# Fitting a minibinder to RecX, one side chain at a time

The target was RecX, a bacterial regulator of the recombination protein RecA: MDSDAKPGRKGRPPLGPGELDAMALRYVERYATSEEKLARYLRRKLRERGWDGEDAPPVAALVQRLAGLRYVDDRQFAEARTRSLARRGYGRRRIGQALAADGIAPQLREDAAADLDEMESALALARRRRLGPFAEAESGPEKRRKDLGILLRAGHGMDVARRVANAATVEELEIEA

The starting design was a minibinder of 65 residues: SLNDLPPEEFLARARQILRERPRFEEGFKRFLRSNGLDIPYEKLDDEEFYGYFRYLYNNYGPELE

Here is the predicted structure of the unmutated complex.
């Protein structure tokens, strides 16, 4: 009967169930996280340290238990992450890609995006990068093309990106307010 | 996928697609014209090209393949 050999590394004993639990709790106390990000962290630590439990390491059950206790909440994570990325000037496409990479389910990504003010996010980017109405001088065709490219790269839709890149003033963009 | 590549690799791969895939090239030219970007795509600098091609790829890629 083959046993699962536990790799000894750097003189530290393998992780046991108690230390795995403590490690997960320290992580969620210190970092905003999704269920999938927590699971990836725990799997990485198990690869680095090895596992000393009688059964397979219970990563999924541990993550679900912490989610049931509300230490991890994918909806809250998605909402906070969306606000943070929008303040940095990212558009709907880039935010959705980031949430998907964090393991956020499609419905939660749609819910988080529902409250996104795309124009506000695009203007945050434009202010920081001096695009459109925030340009130092009246924009010619070449500057408008560059500005549009930057806005599209950030994940904004074509309509919003064109409106911002071609605007001389912020007032032009507030007609739908 | 192309979206996972670093910018330099994305640009190289995107330009290769335009060279090898005539329908993609015609789609990109049409995309530029329909969005008021009346400039040959060969004259776009890397930043412009990256933004426009990435947008096309993400929104119309399956239709051009």

The site on RecX was mostly helical and rich in positive charge. Target residues L148, G149, I150, L152 and M158 formed a nonpolar patch, with R129, R145, K146, R153 and R162 around it. Another helical stretch of the target contributed R93, R94 and Q97. The binder met this surface with its second and third helices and the loop between them.

All structures and binding outcomes here came from computed predictions, and none was measured. A script chose the replacements, and each candidate was built on the running best and compared with it.

## Acidic residues on the third helix

The first candidate was E47I, and from what the model said, it likely diminished binding by a large margin. In the starting design, binder E47 formed a salt bridge with target R129 and rested against target I150. Isoleucine could offer nonpolar surface to I150 but no charge to R129, and the model no longer placed the binder with confidence. The starting interface may have depended on that charge pair, though there was no reliable structure to confirm it. The starting design remained the running best.

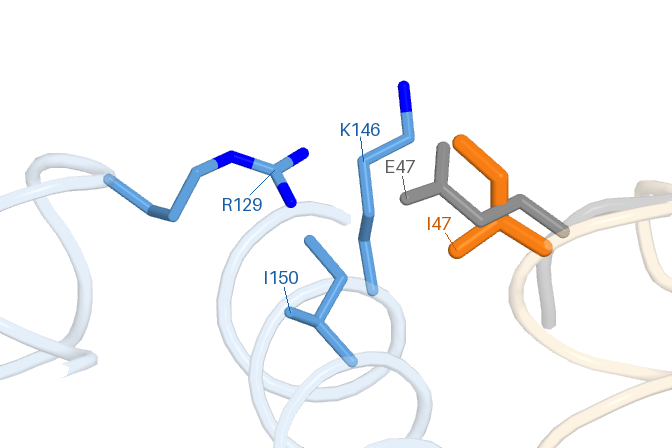
E47I beside target R129, K146 and I150, with the old side chain in gray, the new one in orange and the target's residues in blue. Each close-up shows one of several predicted models, with close polar atoms joined by dashes; some don't hold up in repeat predictions, and the text doesn't count them.

The model's output for E48D was severely impaired binding to the target. Binder E48 had lain against target R145 and K146, forming a salt bridge with R145. Aspartate carries the same charge on a side chain one carbon shorter, yet this candidate had no dependable bound arrangement. Reach was a plausible cause, since an acid must get close to its partner to pair well. E48 stayed.

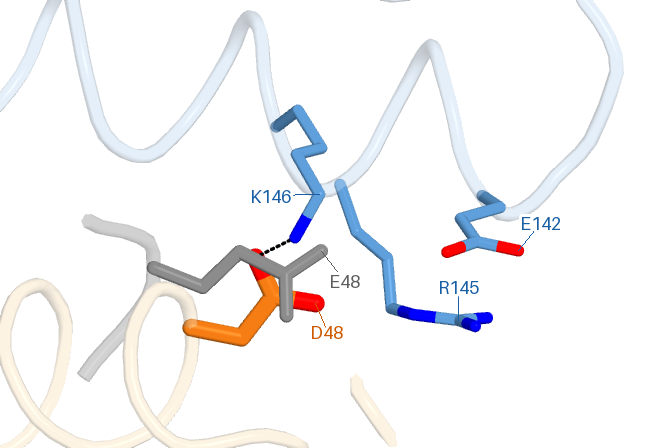
E48D with target E142, R145 and K146.

## The second helix

Next came N35Q, and relative to the running best, predicted binding deteriorated sharply. Binder N35 touched target M158, and its backbone made a hydrogen bond to target R162. Glutamine preserved the amide group but pushed it one carbon farther out, and the binder's placement became uncertain. The longer side chain may have fitted poorly where the backbone ran so close to the target. The replacement was dropped.

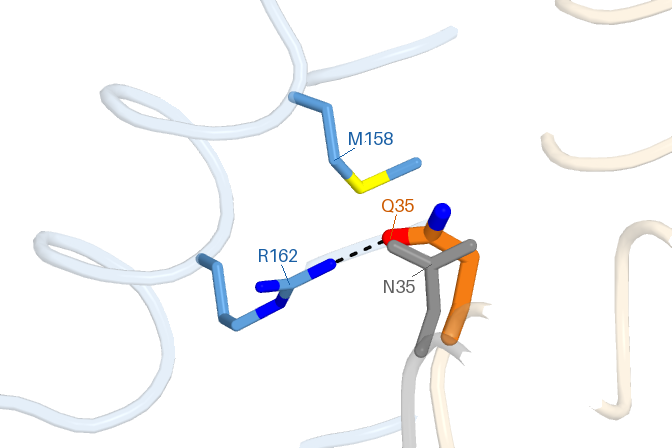
N35Q with target M158 and R162.

F24W, compared with the running best, was predicted to enhance affinity for the target. Position 24 also lay on the binder's second helix, but neither phenylalanine nor tryptophan made lasting contact with RecX, so the contacts did not explain the gain. A larger ring could have steadied the binder's own fold, although that was only a guess. F24W was carried forward in the new running best.

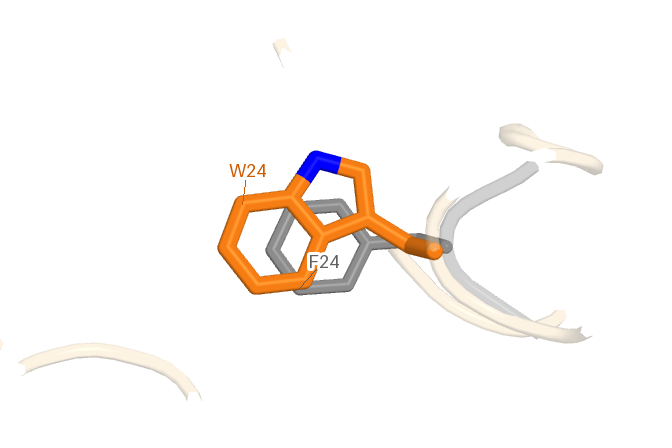
F24W on the binder, with no target residue near enough to be drawn.

## Aromatic rings on the third helix

Incorporating Y52F was expected to reduce affinity. The ring of binder Y52 nestled against target R145, L148, G149 and L152, while its hydroxyl formed a hydrogen bond with the backbone of R145. Phenylalanine kept all of those packing partners and lost the hydrogen bond. Because the two side chains differ only by the hydroxyl, the comparison pointed fairly directly to that bond as a useful anchor. Tyrosine was retained.

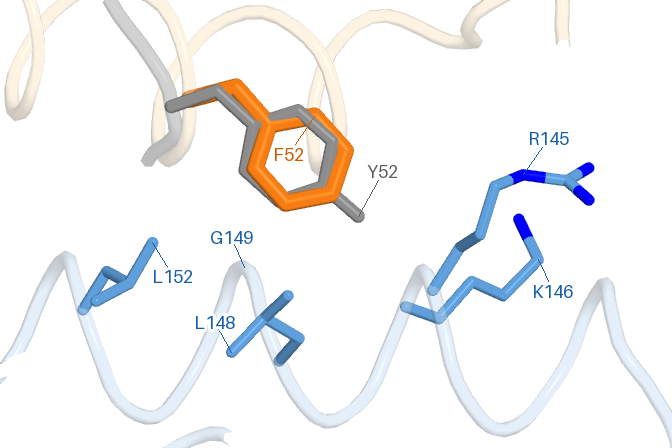
Y52F among target R145, K146, L148, G149 and L152.

Going by the model, Y50H likely enhanced binding. Binder Y50 had simply leaned on target R153, whereas histidine kept that contact and added a hydrogen bond to it. An uncharged histidine has a ring nitrogen that can accept a hydrogen bond from arginine, which may have made it the better partner.

Other contacts shifted too. Binder E47 gained a salt bridge with target K146, binder Y55 lost touch with target G157, and binder R54 came near the like charge of target R94. Y50H joined F24W in the running best.

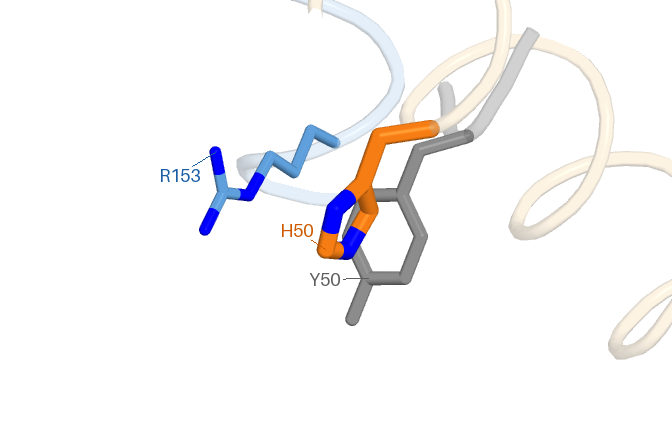
Y50H next to target R153.

## Around the nonpolar patch

The following candidate carried N35D, and against the running best, modelled binding deteriorated steeply. At this stage binder N35 sat against target M158 and hydrogen-bonded to target R162. An acid near an arginine might have looked attractive, but the model found no convincing way to seat the binder. Aspartate is about the size of asparagine, yet it lacks the amide's hydrogen-bond donor and is costlier to bury beside methionine. Together with N35Q, this suggested that the position needed both a short side chain and a neutral one. N35 stayed.

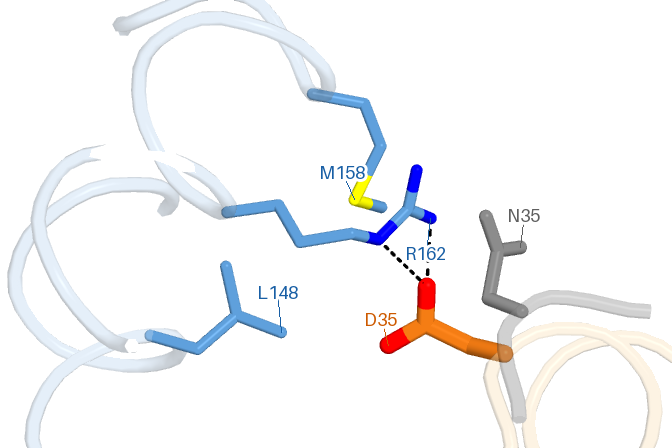
N35D with target L148, M158 and R162.

Set against the running best, Y52L was predicted to reduce affinity for the target greatly. Binder Y52 had been bonded to the backbone of target R145, with its ring covering L148, G149 and L152. Leucine offered neither a hydroxyl nor a flat ring, and no trustworthy complex emerged. The setback was larger than with phenylalanine, tried on an earlier running best, which suggested that the ring's shape mattered in addition to the hydrogen bond. The candidate was discarded.

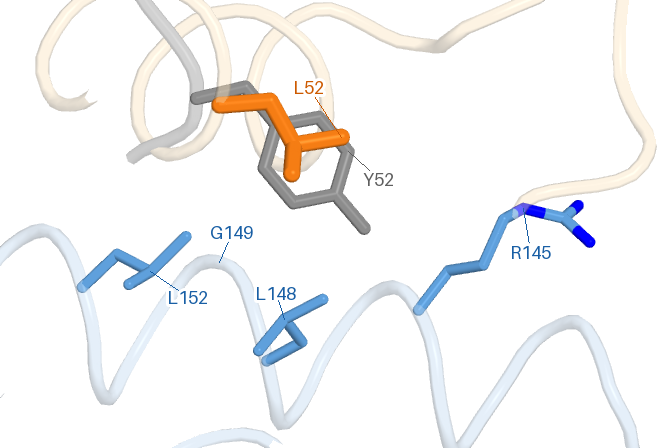
Y52L among target R145, L148, G149 and L152.

## Facing target R93, R94 and Q97

Incorporating R54Y was predicted to boost affinity. On the binder's third helix, R54 had touched target R153 while holding its positive charge close to target R94. Tyrosine instead lay against target R93, R94 and Q97 and made a hydrogen bond to Q97. Elsewhere, the backbone of binder N58 gained a hydrogen bond to target R93, and binder E47 gave up its salt bridge with target K146.

The replacement probably helped both by relieving repulsion and by supplying a ring, which can pack well along arginine side chains. This candidate could not separate the two effects. R54Y was carried forward with F24W and Y50H.

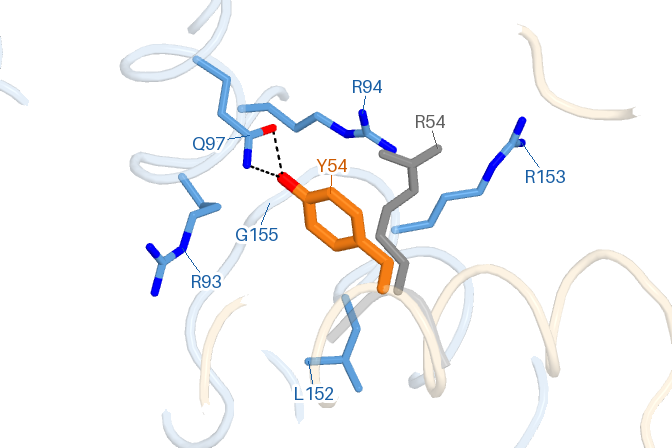
R54Y with target R93, R94, Q97 and R153 among the surrounding residues.

## The connecting loop and the third helix

According to the model, D45T likely had little effect on binding. Binder D45, in the loop before the third helix, formed a salt bridge with target K146, while threonine had no persistent contact with the target. Salt bridges open to water often contribute little, and binder E48 also paired with K146 in the running best, which may have softened the loss. With no clear gain, D45 was kept.

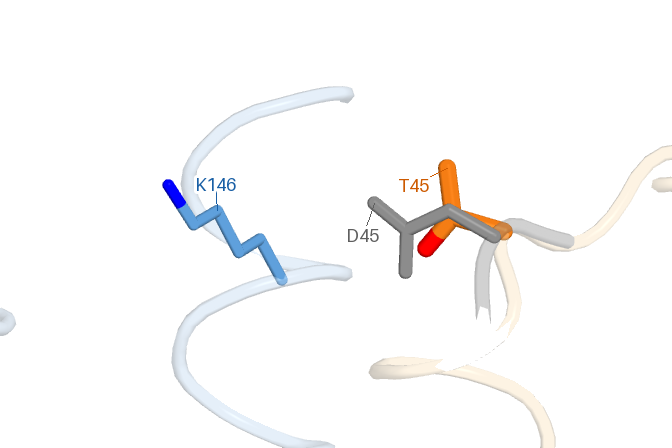
D45T near target K146.

For Y55F, the model returned essentially unaltered binding to the target. Binder Y55 rested on target L152, G157 and M158 in the running best, and phenylalanine touched the same residues. Unlike Y52, this tyrosine had no hydrogen bond to the target, which probably explained why its hydroxyl was dispensable. The running best did not change.

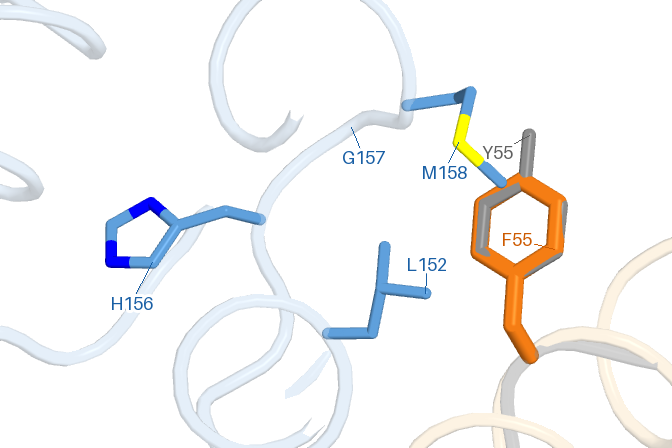
Y55F beside target L152, H156, G157 and M158.

E47I then came up again, and relative to the current running best, computed binding stayed about the same. Binder E47 had paired with target R129 and touched I150. Isoleucine lost the salt bridge but settled against target K146 and I150, while binder Y54 traded its packing against target Q97 for R153.

The same replacement had been very damaging in the starting design. With F24W, Y50H and R54Y present, the interface may have had enough support elsewhere to do without the R129 pairing, although no single one of them could be credited. E47 remained in place.

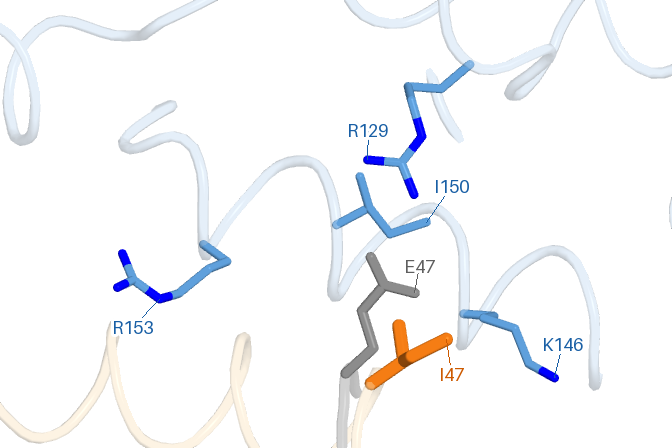
E47I with target R129, K146, I150 and R153.

Y55H, compared with the running best, was predicted to roughly preserve affinity for the target. The smaller, more polar ring still met target L152 and M158 but no longer reached G157. Meanwhile, binder Y54 picked up contact with target R153, and binder Y52 stopped packing against target R145. Since tyrosine, phenylalanine and histidine fared alike, a ring over L152 and M158 seemed sufficient here. Y55H was not adopted.

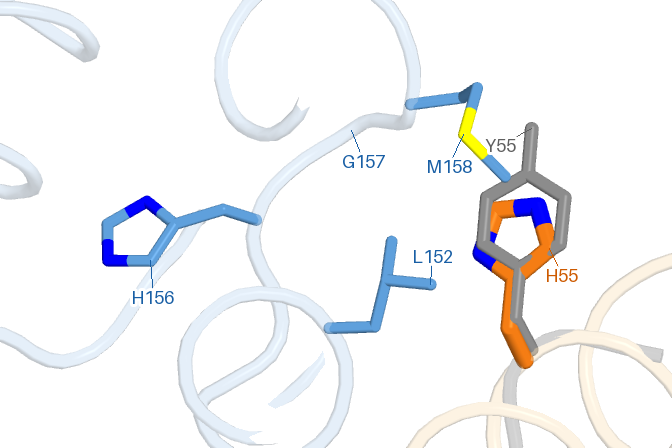
Y55H beside target L152, H156, G157 and M158.

## Beside M158 and at the binder's N-terminus

Incorporating F31L was not expected to alter affinity appreciably. On the binder's second helix, F31 pressed against target M158, which leucine only grazed. Binder N35 and Y55 also contacted that methionine in the running best, so the phenylalanine's share may have been modest. F31 was retained.

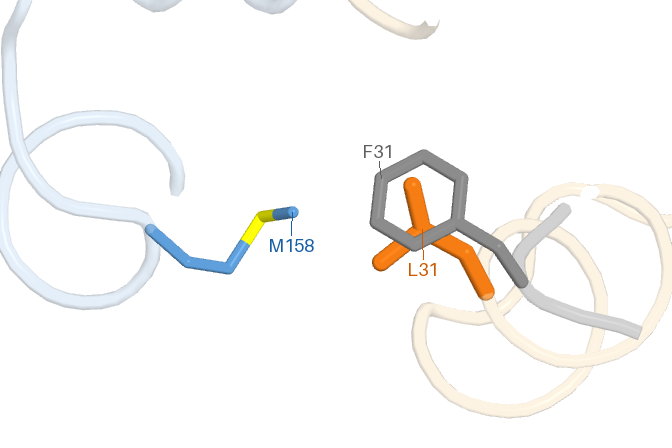
F31L next to target M158.

From what the model said, N3S likely made no real difference to binding. In the loop at the binder's N-terminus, N3 lay against target Q97. With serine there, that contact gave way to a hydrogen bond from the binder's backbone to target R94. One modest interaction may simply have replaced another, and the running best stood.

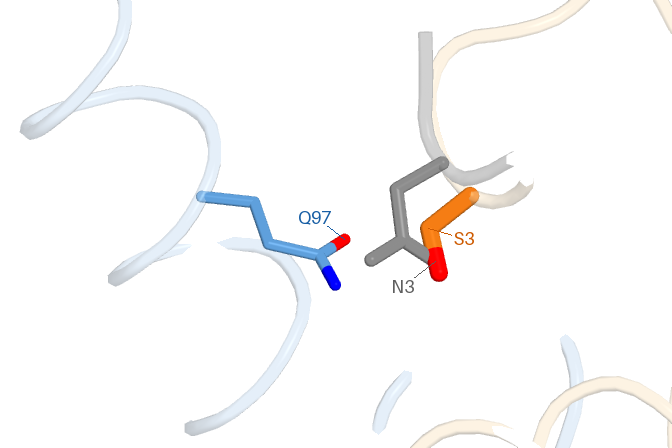
N3S near target Q97.

## The whole interface

The overall best design carried F24W/Y50H/R54Y: SLNDLPPEEFLARARQILRERPRWEEGFKRFLRSNGLDIPYEKLDDEEFHGYFYYLYNNYGPELE

It was predicted to bind far better than the starting design, and its interface was modelled with confidence.

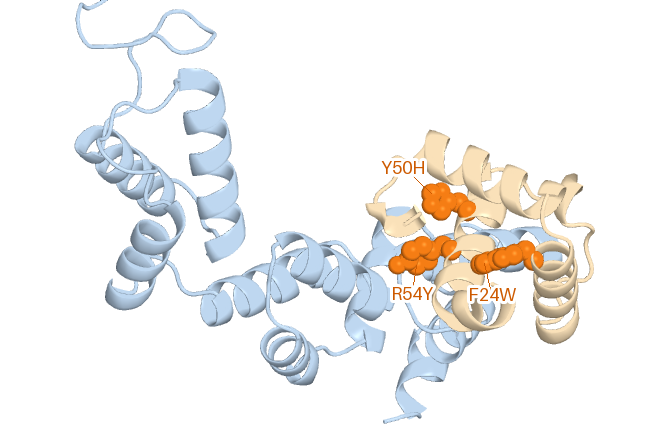
The final complex, with RecX in pale blue, the binder in pale orange and the side chains that differ from the start as orange spheres.

## What RecX wanted from a binder

The predictions favored a tyrosine at binder position 52, with its ring against target L148, G149 and L152 and its hydroxyl bonded to the backbone of R145. They also favored glutamate at binder position 48, long enough to reach target R145 and K146, and asparagine at 35, beside target M158 and R162. Even close chemical relatives lowered predicted binding at these positions, so the changes to avoid were removing the hydroxyl or ring at 52, shortening the acid at 48, and lengthening the side chain or making it acidic at 35.

Toward the surrounding arginines, the model preferred rings that could also form hydrogen bonds: histidine at binder position 50 for target R153, and tyrosine at 54 for target R93, R94 and Q97. A positive charge facing R94 appeared best avoided. Tryptophan was favored at binder position 24 as well, for reasons the target contacts did not reveal.

The predictions left more freedom elsewhere on the binder. Position 55 accepted each aromatic ring tried, and positions 3, 31 and 45 each tolerated the replacement tested there. The acid at 47 was dispensable only in the improved design, so the predictions favored keeping its pairing with target R129 until the rest of the interface was well supported.